A loop tryptophan, flanked by a leucine and a lysine, is the most distinctive residue of this site on RsfS, the bacterial ribosomal silencing factor. The binder was a 65-residue miniprotein that faced the site with its first and third helices. No measurements stand behind these structures or binding outcomes; all are predictions.

Target sequence: MKGKSPSPLELVKLCCRALDEKKAEDVRVLDVSEQSSITDYLVVATGTSDPHLRALRVELEKAIDASGTRILGMETVQDSGWFVVDLFDVMVHIFSPAVRERYGLENLWKDAIEVSVPKLLAAPKASRPRSPKRVSAARKPVKKRSKK

Starting binder: NMSPEEIMRKASKDARVLAEANGLDVEKVLEKVRREGEKLFREGVLSRFPMIIVLPAVIVDFENQ

A model of the two together, with the target as the first chain:
């Protein structure tokens, strides 16, 4: 540790950038800080094959290490179709397509605020914009709104 | 590394939140959380992420309603 860690949103940004550079599919970010006792942000993405999942893991680990952030844990779950990276304030979940469909992790968090990945990736790499400060209007996860 | 007790505490708390948010039977979900955690602990898995326990407990109840 270099005496100073990235903020949680800076960690989210660097994870999303690494995933995007390695072509992870459907990268989503949820602010669960008001609902979860486990973490503040969930990063969820899809890797399309076992080699792709391994490449995503390598790229994530490289980016996180370069930031000086300590990885608290990194585990592969259930036949390598699901791996998790624990950064304390940020949990990254990468799934194969079938496992992501089965778990639907991001859909379970009904009241989470979705953080715009395009906005995160457009921000300067240094200190960040405060714009993702709380996208309270992100009340509507795009897909299941009027379920009733 | 979290202790098994802390893992179970965090898993149970989040499982309750998810069960309530998704209209699931909270007591059934929490019982499944306990069973999943006991299984991992008995198998000597000492360092597990809480969500690894929560998702199987919640998904099974959610899908098989």
């Amino acid at each position: 540790m270099k005496g100073k860690s990235p903020s949680p949103l800076e960690l989210v940004k660097l994870c999303c950038r690494a995933l995007d550079e390695k072509k992870a599919e459907d990268v989503r970010v949820l602010d669960v800080s008001e609902q979860s006792s486990i973490t503040d942000y969930l990063v969820v993405a899809t890797g399309t094959s076992d080699p792709h999942l391994r490449a995503l893991r390598v790229e994530l680990e490289k980016a996180i290490d370069a930031s000086g952030t300590r990885i608290l844990g990194m585990e592969t779950v259930q036949d390598s179709g699901w791996f998790v990276v624990d950064l304390f304030d940020v949990m990254v979940h990468i799934f194969s397509p079938a496992v992501r469909e089965r778990y639907g992790l991001e859909n379970l968090w009904k009241d989470a605020i979705e953080v715009s990945v395009p906005k995160l990736l457009a921000a300067p790499k240094a200190s960040r914009p405060r714009s993702p400060k709380r996208v309270s209007a992100a009340r509507k996860p795009v897909k299941k709104r009027s379920k009733k | 590394n979290m202790s098994p007790e802390e893992i179970m505490r965090k898993a149970s708390k989040d499982a309750r939140v998810l069960a309530e948010a998704n209209g699931l039977d909270v007591e059934k979900v929490l019982e499944k959380v306990r069973r999943e955690g006991e299984k991992l602990f008995r198998e000597g898995v000492l360092s597990r992420f809480p969500m690894i326990i929560v998702l199987p407990a919640v998904i099974v109840d959610f899908e098989n309603q």

## Mutant 1: L18→E

With L18→E in place, the target was predicted to be engaged far worse than by the running best, at this point the starting binder. On helix 1, L18 had rested against the target's L108 and W109. The mutant could not be placed reliably, probably because burying a carboxylate against those hydrophobic side chains is costly.

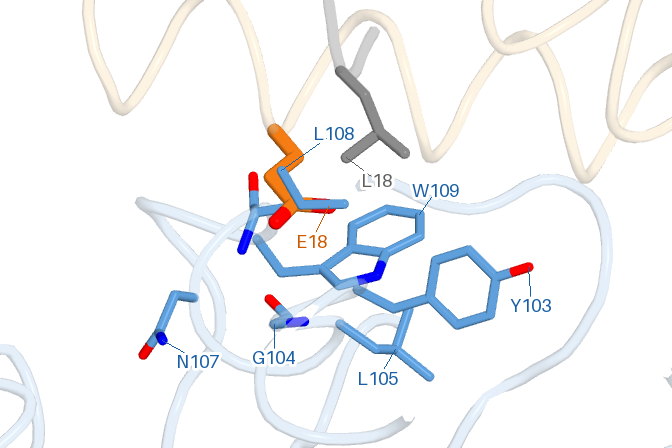
L18→E laid onto the earlier pose, with the old side chain gray, the new one orange and target residues, including L108 and W109, blue. Each close-up shows one of several predicted models, with close polar atoms joined by dashes; the text goes by what most predictions agree on, which may be fewer bonds.

## Mutant 2: D14→L

The binder bearing D14→L was predicted to stick far worse than the running best. D14, on helix 1, had hydrogen-bonded to the target's S36 and S37, including the S37 backbone, while touching I38 and W109. Leucine's side chain cannot make those bonds, which may explain why no convincing binding mode emerged.

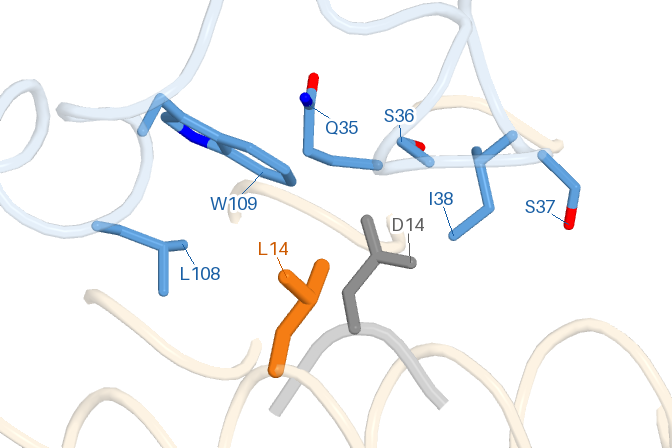
D14→L beside target S36, S37, I38 and W109.

## Mutant 3: D14→A and R48→H

Predicted binding by the D14→A, R48→H variant trailed far behind that of the running best. Its placement was uncertain. Alanine removed the carboxylate that held the target's serines, and histidine replaced a helix 3 arginine that had paired with target E75. Either loss could have mattered.

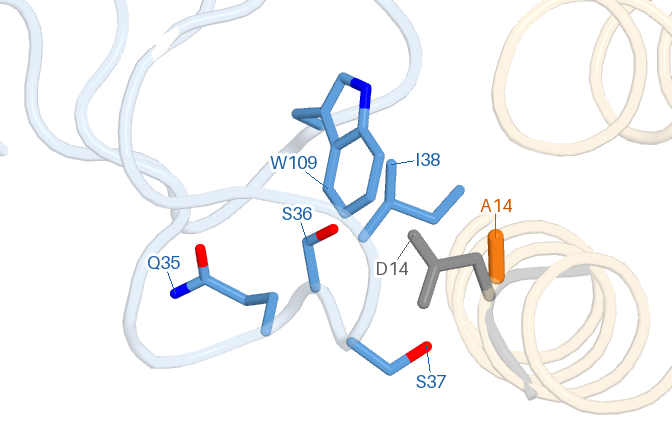
D14→A laid onto the earlier pose, near target S36 and S37.

## Mutant 4: I52→M and A57→M

With I52→M and A57→M in place, the target was engaged better in the model than by the running best, and both were carried forward. On helix 3, residue 52 exchanged target V77 for I38 and M91, while residue 57, previously without a stable partner, reached Q78, W82 and Y103. Long, flexible methionines plausibly suited these largely hydrophobic patches.

The binder also shifted: its R48 traded target E75 for D86 and the I38 backbone, its K10 settled against S37, and its N22 eased off L108. Neither substitution can be credited alone.

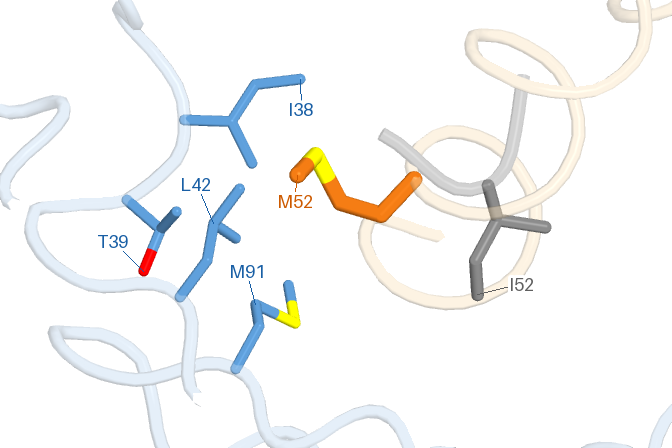
I52→M near target I38 and M91, with the old binder laid onto the new pose.

## Mutant 5: R48→I

The binder bearing R48→I was predicted to hold the target better than the running best, and replaced it. Arginine had formed a salt bridge with target D86, bonded to the I38 and F88 backbones, and leaned on F88. Isoleucine lay against I38 and R145 instead. Perhaps the polar bonds had not repaid the cost of stripping water from arginine.

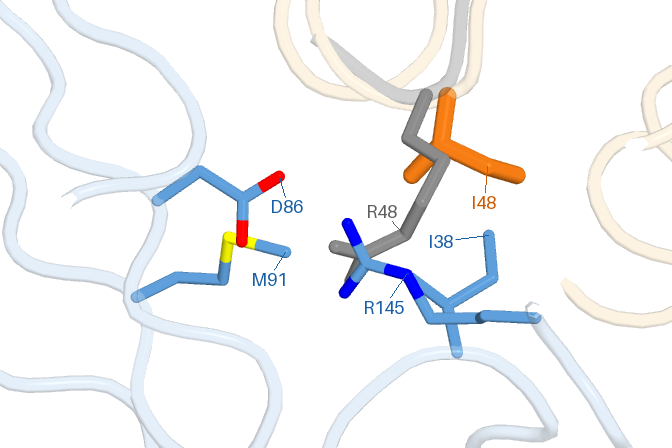
R48→I near target I38, D86 and R145, with the old binder laid onto the new pose.

## Mutant 6: N22→F

Computed binding by the N22→F variant fell far short of that of the running best. On helix 1, N22 had hydrogen-bonded to the target's L108 backbone and K110. Phenylalanine touched both residues without bonding, suggesting that the amide mattered more than bulk. Elsewhere, binder P56 gained contact with target L108 as V60 lost it, and binder F49 left G73 and M74.

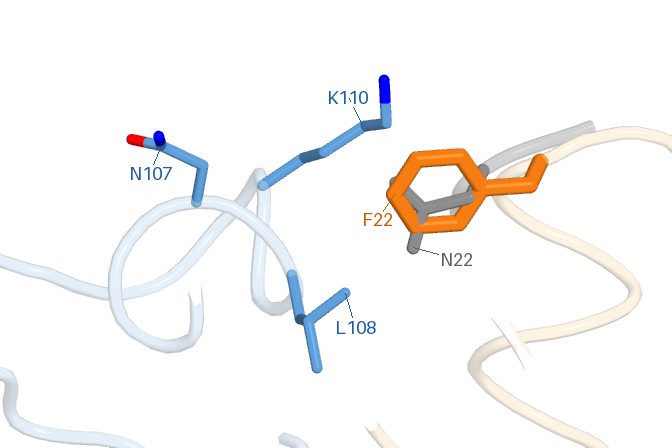
N22→F beside target N107, L108 and K110.

## Mutant 7: E6→L and L18→Y

With E6→L and L18→Y in place, predicted engagement was far worse than for the running best. No dependable pose was found. On helix 1, E6 had only grazed target K144, whereas L18 had sat against L108 and W109. A bulky, polar-tipped tyrosine there is the likelier culprit, although it was not tested alone.

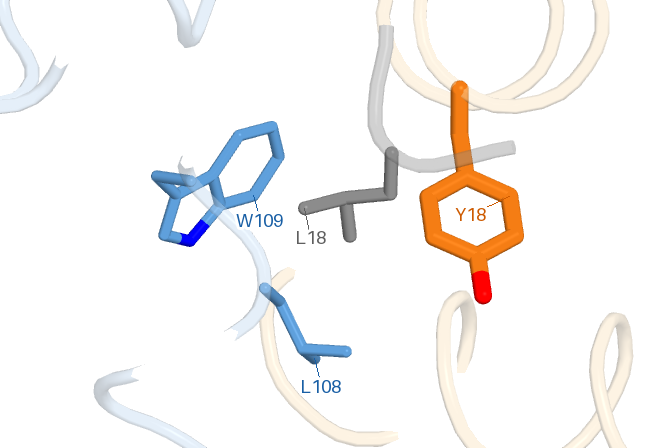
L18→Y beside target L108 and W109.

## Mutant 8: K10→S and I48→W

The binder bearing K10→S and I48→W was expected to stick far worse than the running best. On helix 1, K10 had bonded to the target's S37 and K144 backbones and lain along I38; serine merely brushed S37. Tryptophan lost isoleucine's contacts with target I38 and R145 and found no lasting replacement, while binder V60 left L108. Both helices lost contacts, so the blame cannot be apportioned.

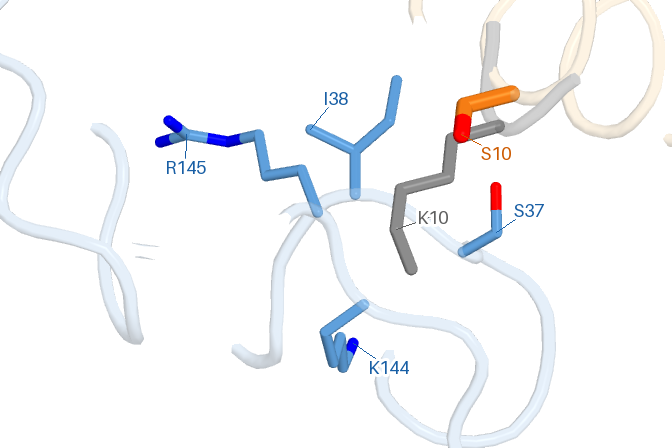
K10→S near target S37, I38 and K144.

## Mutant 9: F49→W

Modelled binding by the F49→W variant resembled that of the running best, which was retained. On helix 3, F49 had covered the target's strand residues G73, M74, E75, V84 and D86. Tryptophan kept G73, E75 and D86, so the larger ring apparently bought nothing.

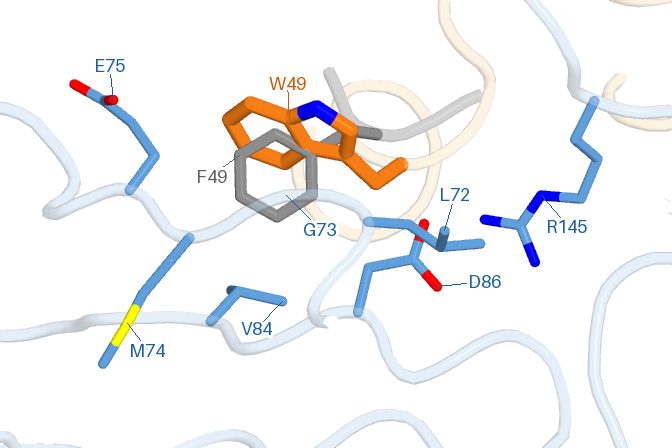
F49→W over target G73, E75 and D86.

## Mutant 10: V60→L

With V60→L in place, the target was predicted to be engaged worse than by the running best. The helix 3 valine had touched target Y103 and L108; leucine kept Y103 but traded L108 for R102. The compact valine probably fitted this hydrophobic spot more closely.

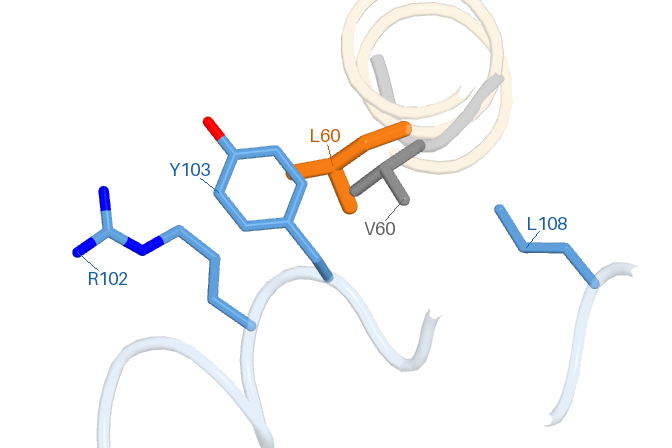
V60→L among target R102, Y103 and L108.

## Mutant 11: D14→S and I53→Y

The binder bearing D14→S and I53→Y stuck far worse, by prediction, than the running best. Its orientation was unresolved. Serine was probably too short to reproduce aspartate's bonds to target S36 and S37, and tyrosine may have crowded target W82 and V84, where I53 of helix 3 had nestled. The two effects could not be separated.

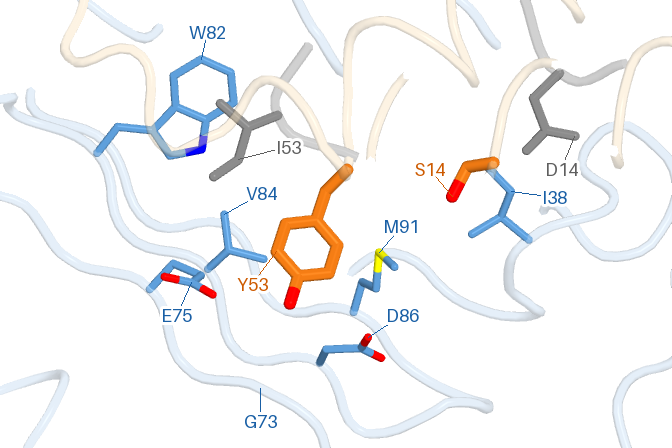
I53→Y and D14→S, with target I38, W82 and V84.

## Mutant 12: F49→A

Predicted binding by the F49→A variant far surpassed that of the running best, and the substitution was kept. Alanine scarcely reached the strand surface that phenylalanine had covered. However, binder P50 and I53 now met target E75, and binder D61 formed a salt bridge with target R102. Removing the rigid ring may have let helix 3 seat better along its length.

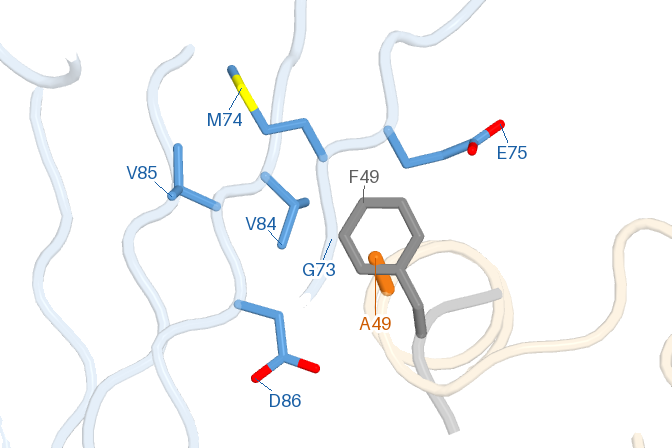
F49→A over target G73, M74, E75, V84 and D86.

## Mutant 13: I48→F and A49→R

With I48→F and A49→R in place, computed engagement was far worse than for the running best. Phenylalanine kept the contact with target I38, and arginine added a salt bridge to D86, a bond to the L72 backbone and packing against G73 and E75. Yet binder K10, though now resting on target S37, lost a bond to its backbone and contact with I38, and binder K13 left S37. Bulk on helix 3 may have disturbed helix 1.

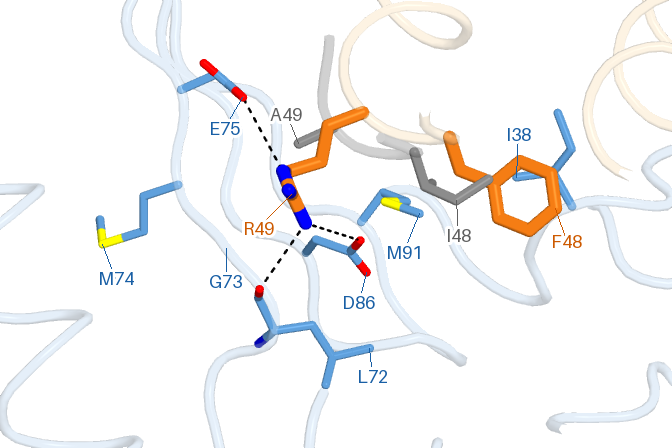
A49→R and I48→F near target I38, L72, E75 and D86.

## Mutant 14: I53→V

The binder bearing I53→V was predicted to stick about as well as the running best, and was not adopted. Valine retained isoleucine's contacts with target E75, V77 and W82 but missed V84, a contact that seemed dispensable.

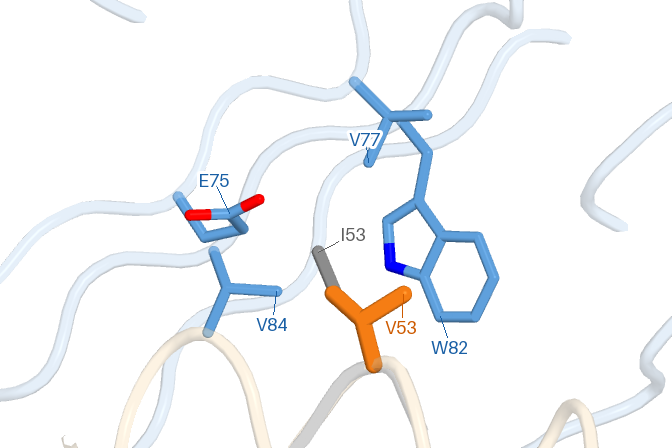
I53→V among target E75, V77, W82 and V84.

## Mutant 15: K13→T

Computed binding by the K13→T variant was comparable to that of the running best, so lysine stayed. Either side chain reached target S37 from helix 1, suggesting that the charge was unnecessary. The salt bridge from binder D61 to target R102 disappeared without evident cost.

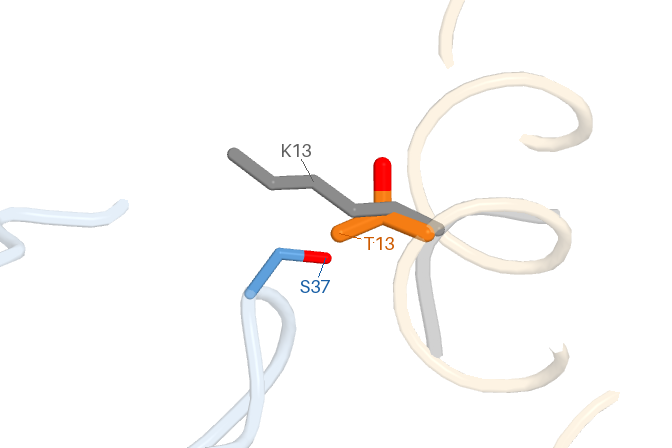
K13→T beside target S37.

## Mutant 16: N1→Q and A49→L

With N1→Q and A49→L in place, the target was modelled as engaged about as well as by the running best, which stood. The binder's terminal residue made no persistent contact in either form. Leucine regained the strand contacts phenylalanine had made, and binder V17 met target Q35, while the binder's P50 and D61 lost their respective links to E75 and R102. Position 49 thus apparently had room for more than alanine, given a flexible aliphatic side chain.

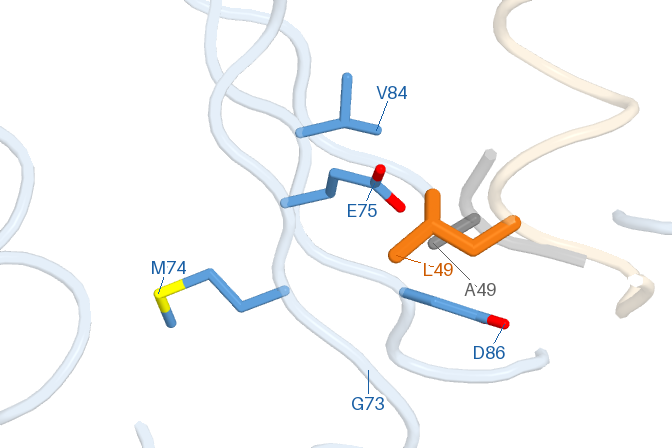
A49→L over target G73, M74, E75, V84 and D86.

## The resulting binder

The best design overall was mutant 12, carrying R48→I, F49→A, I52→M and A57→M. It was predicted to bind far better than the start, with a confidently modelled interface.

Final binder: NMSPEEIMRKASKDARVLAEANGLDVEKVLEKVRREGEKLFREGVLSIAPMMIVLPMVIVDFENQ

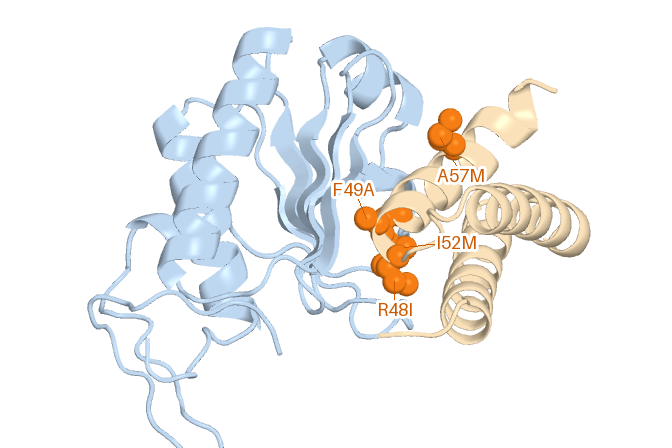
The final complex, with the target pale blue, the binder pale orange and side chains that differ from the start as orange spheres.

On binder helix 1, the predictions favored aspartate at 14 for the target's S36 and S37, leucine at 18 for L108 and W109, and asparagine at 22 for the L108 backbone. Every mutant altering one of these fared far worse, although some carried a second substitution. Binder K10 also held the serine loop, while position 13 accepted threonine.

On helix 3, they favored moderately sized hydrophobic residues: isoleucine at 48 against target I38, methionines at 52 and 57 (tested together) against the M91 and W82 patches, isoleucine or valine at 53, and valine at 60 against Y103 and L108. Position 49 did best with alanine or leucine. The predictions argued against charge at 18, replacing the hydrogen-bonding groups at 14 or 22 with hydrophobic ones, and aromatic rings at 49 and possibly 48.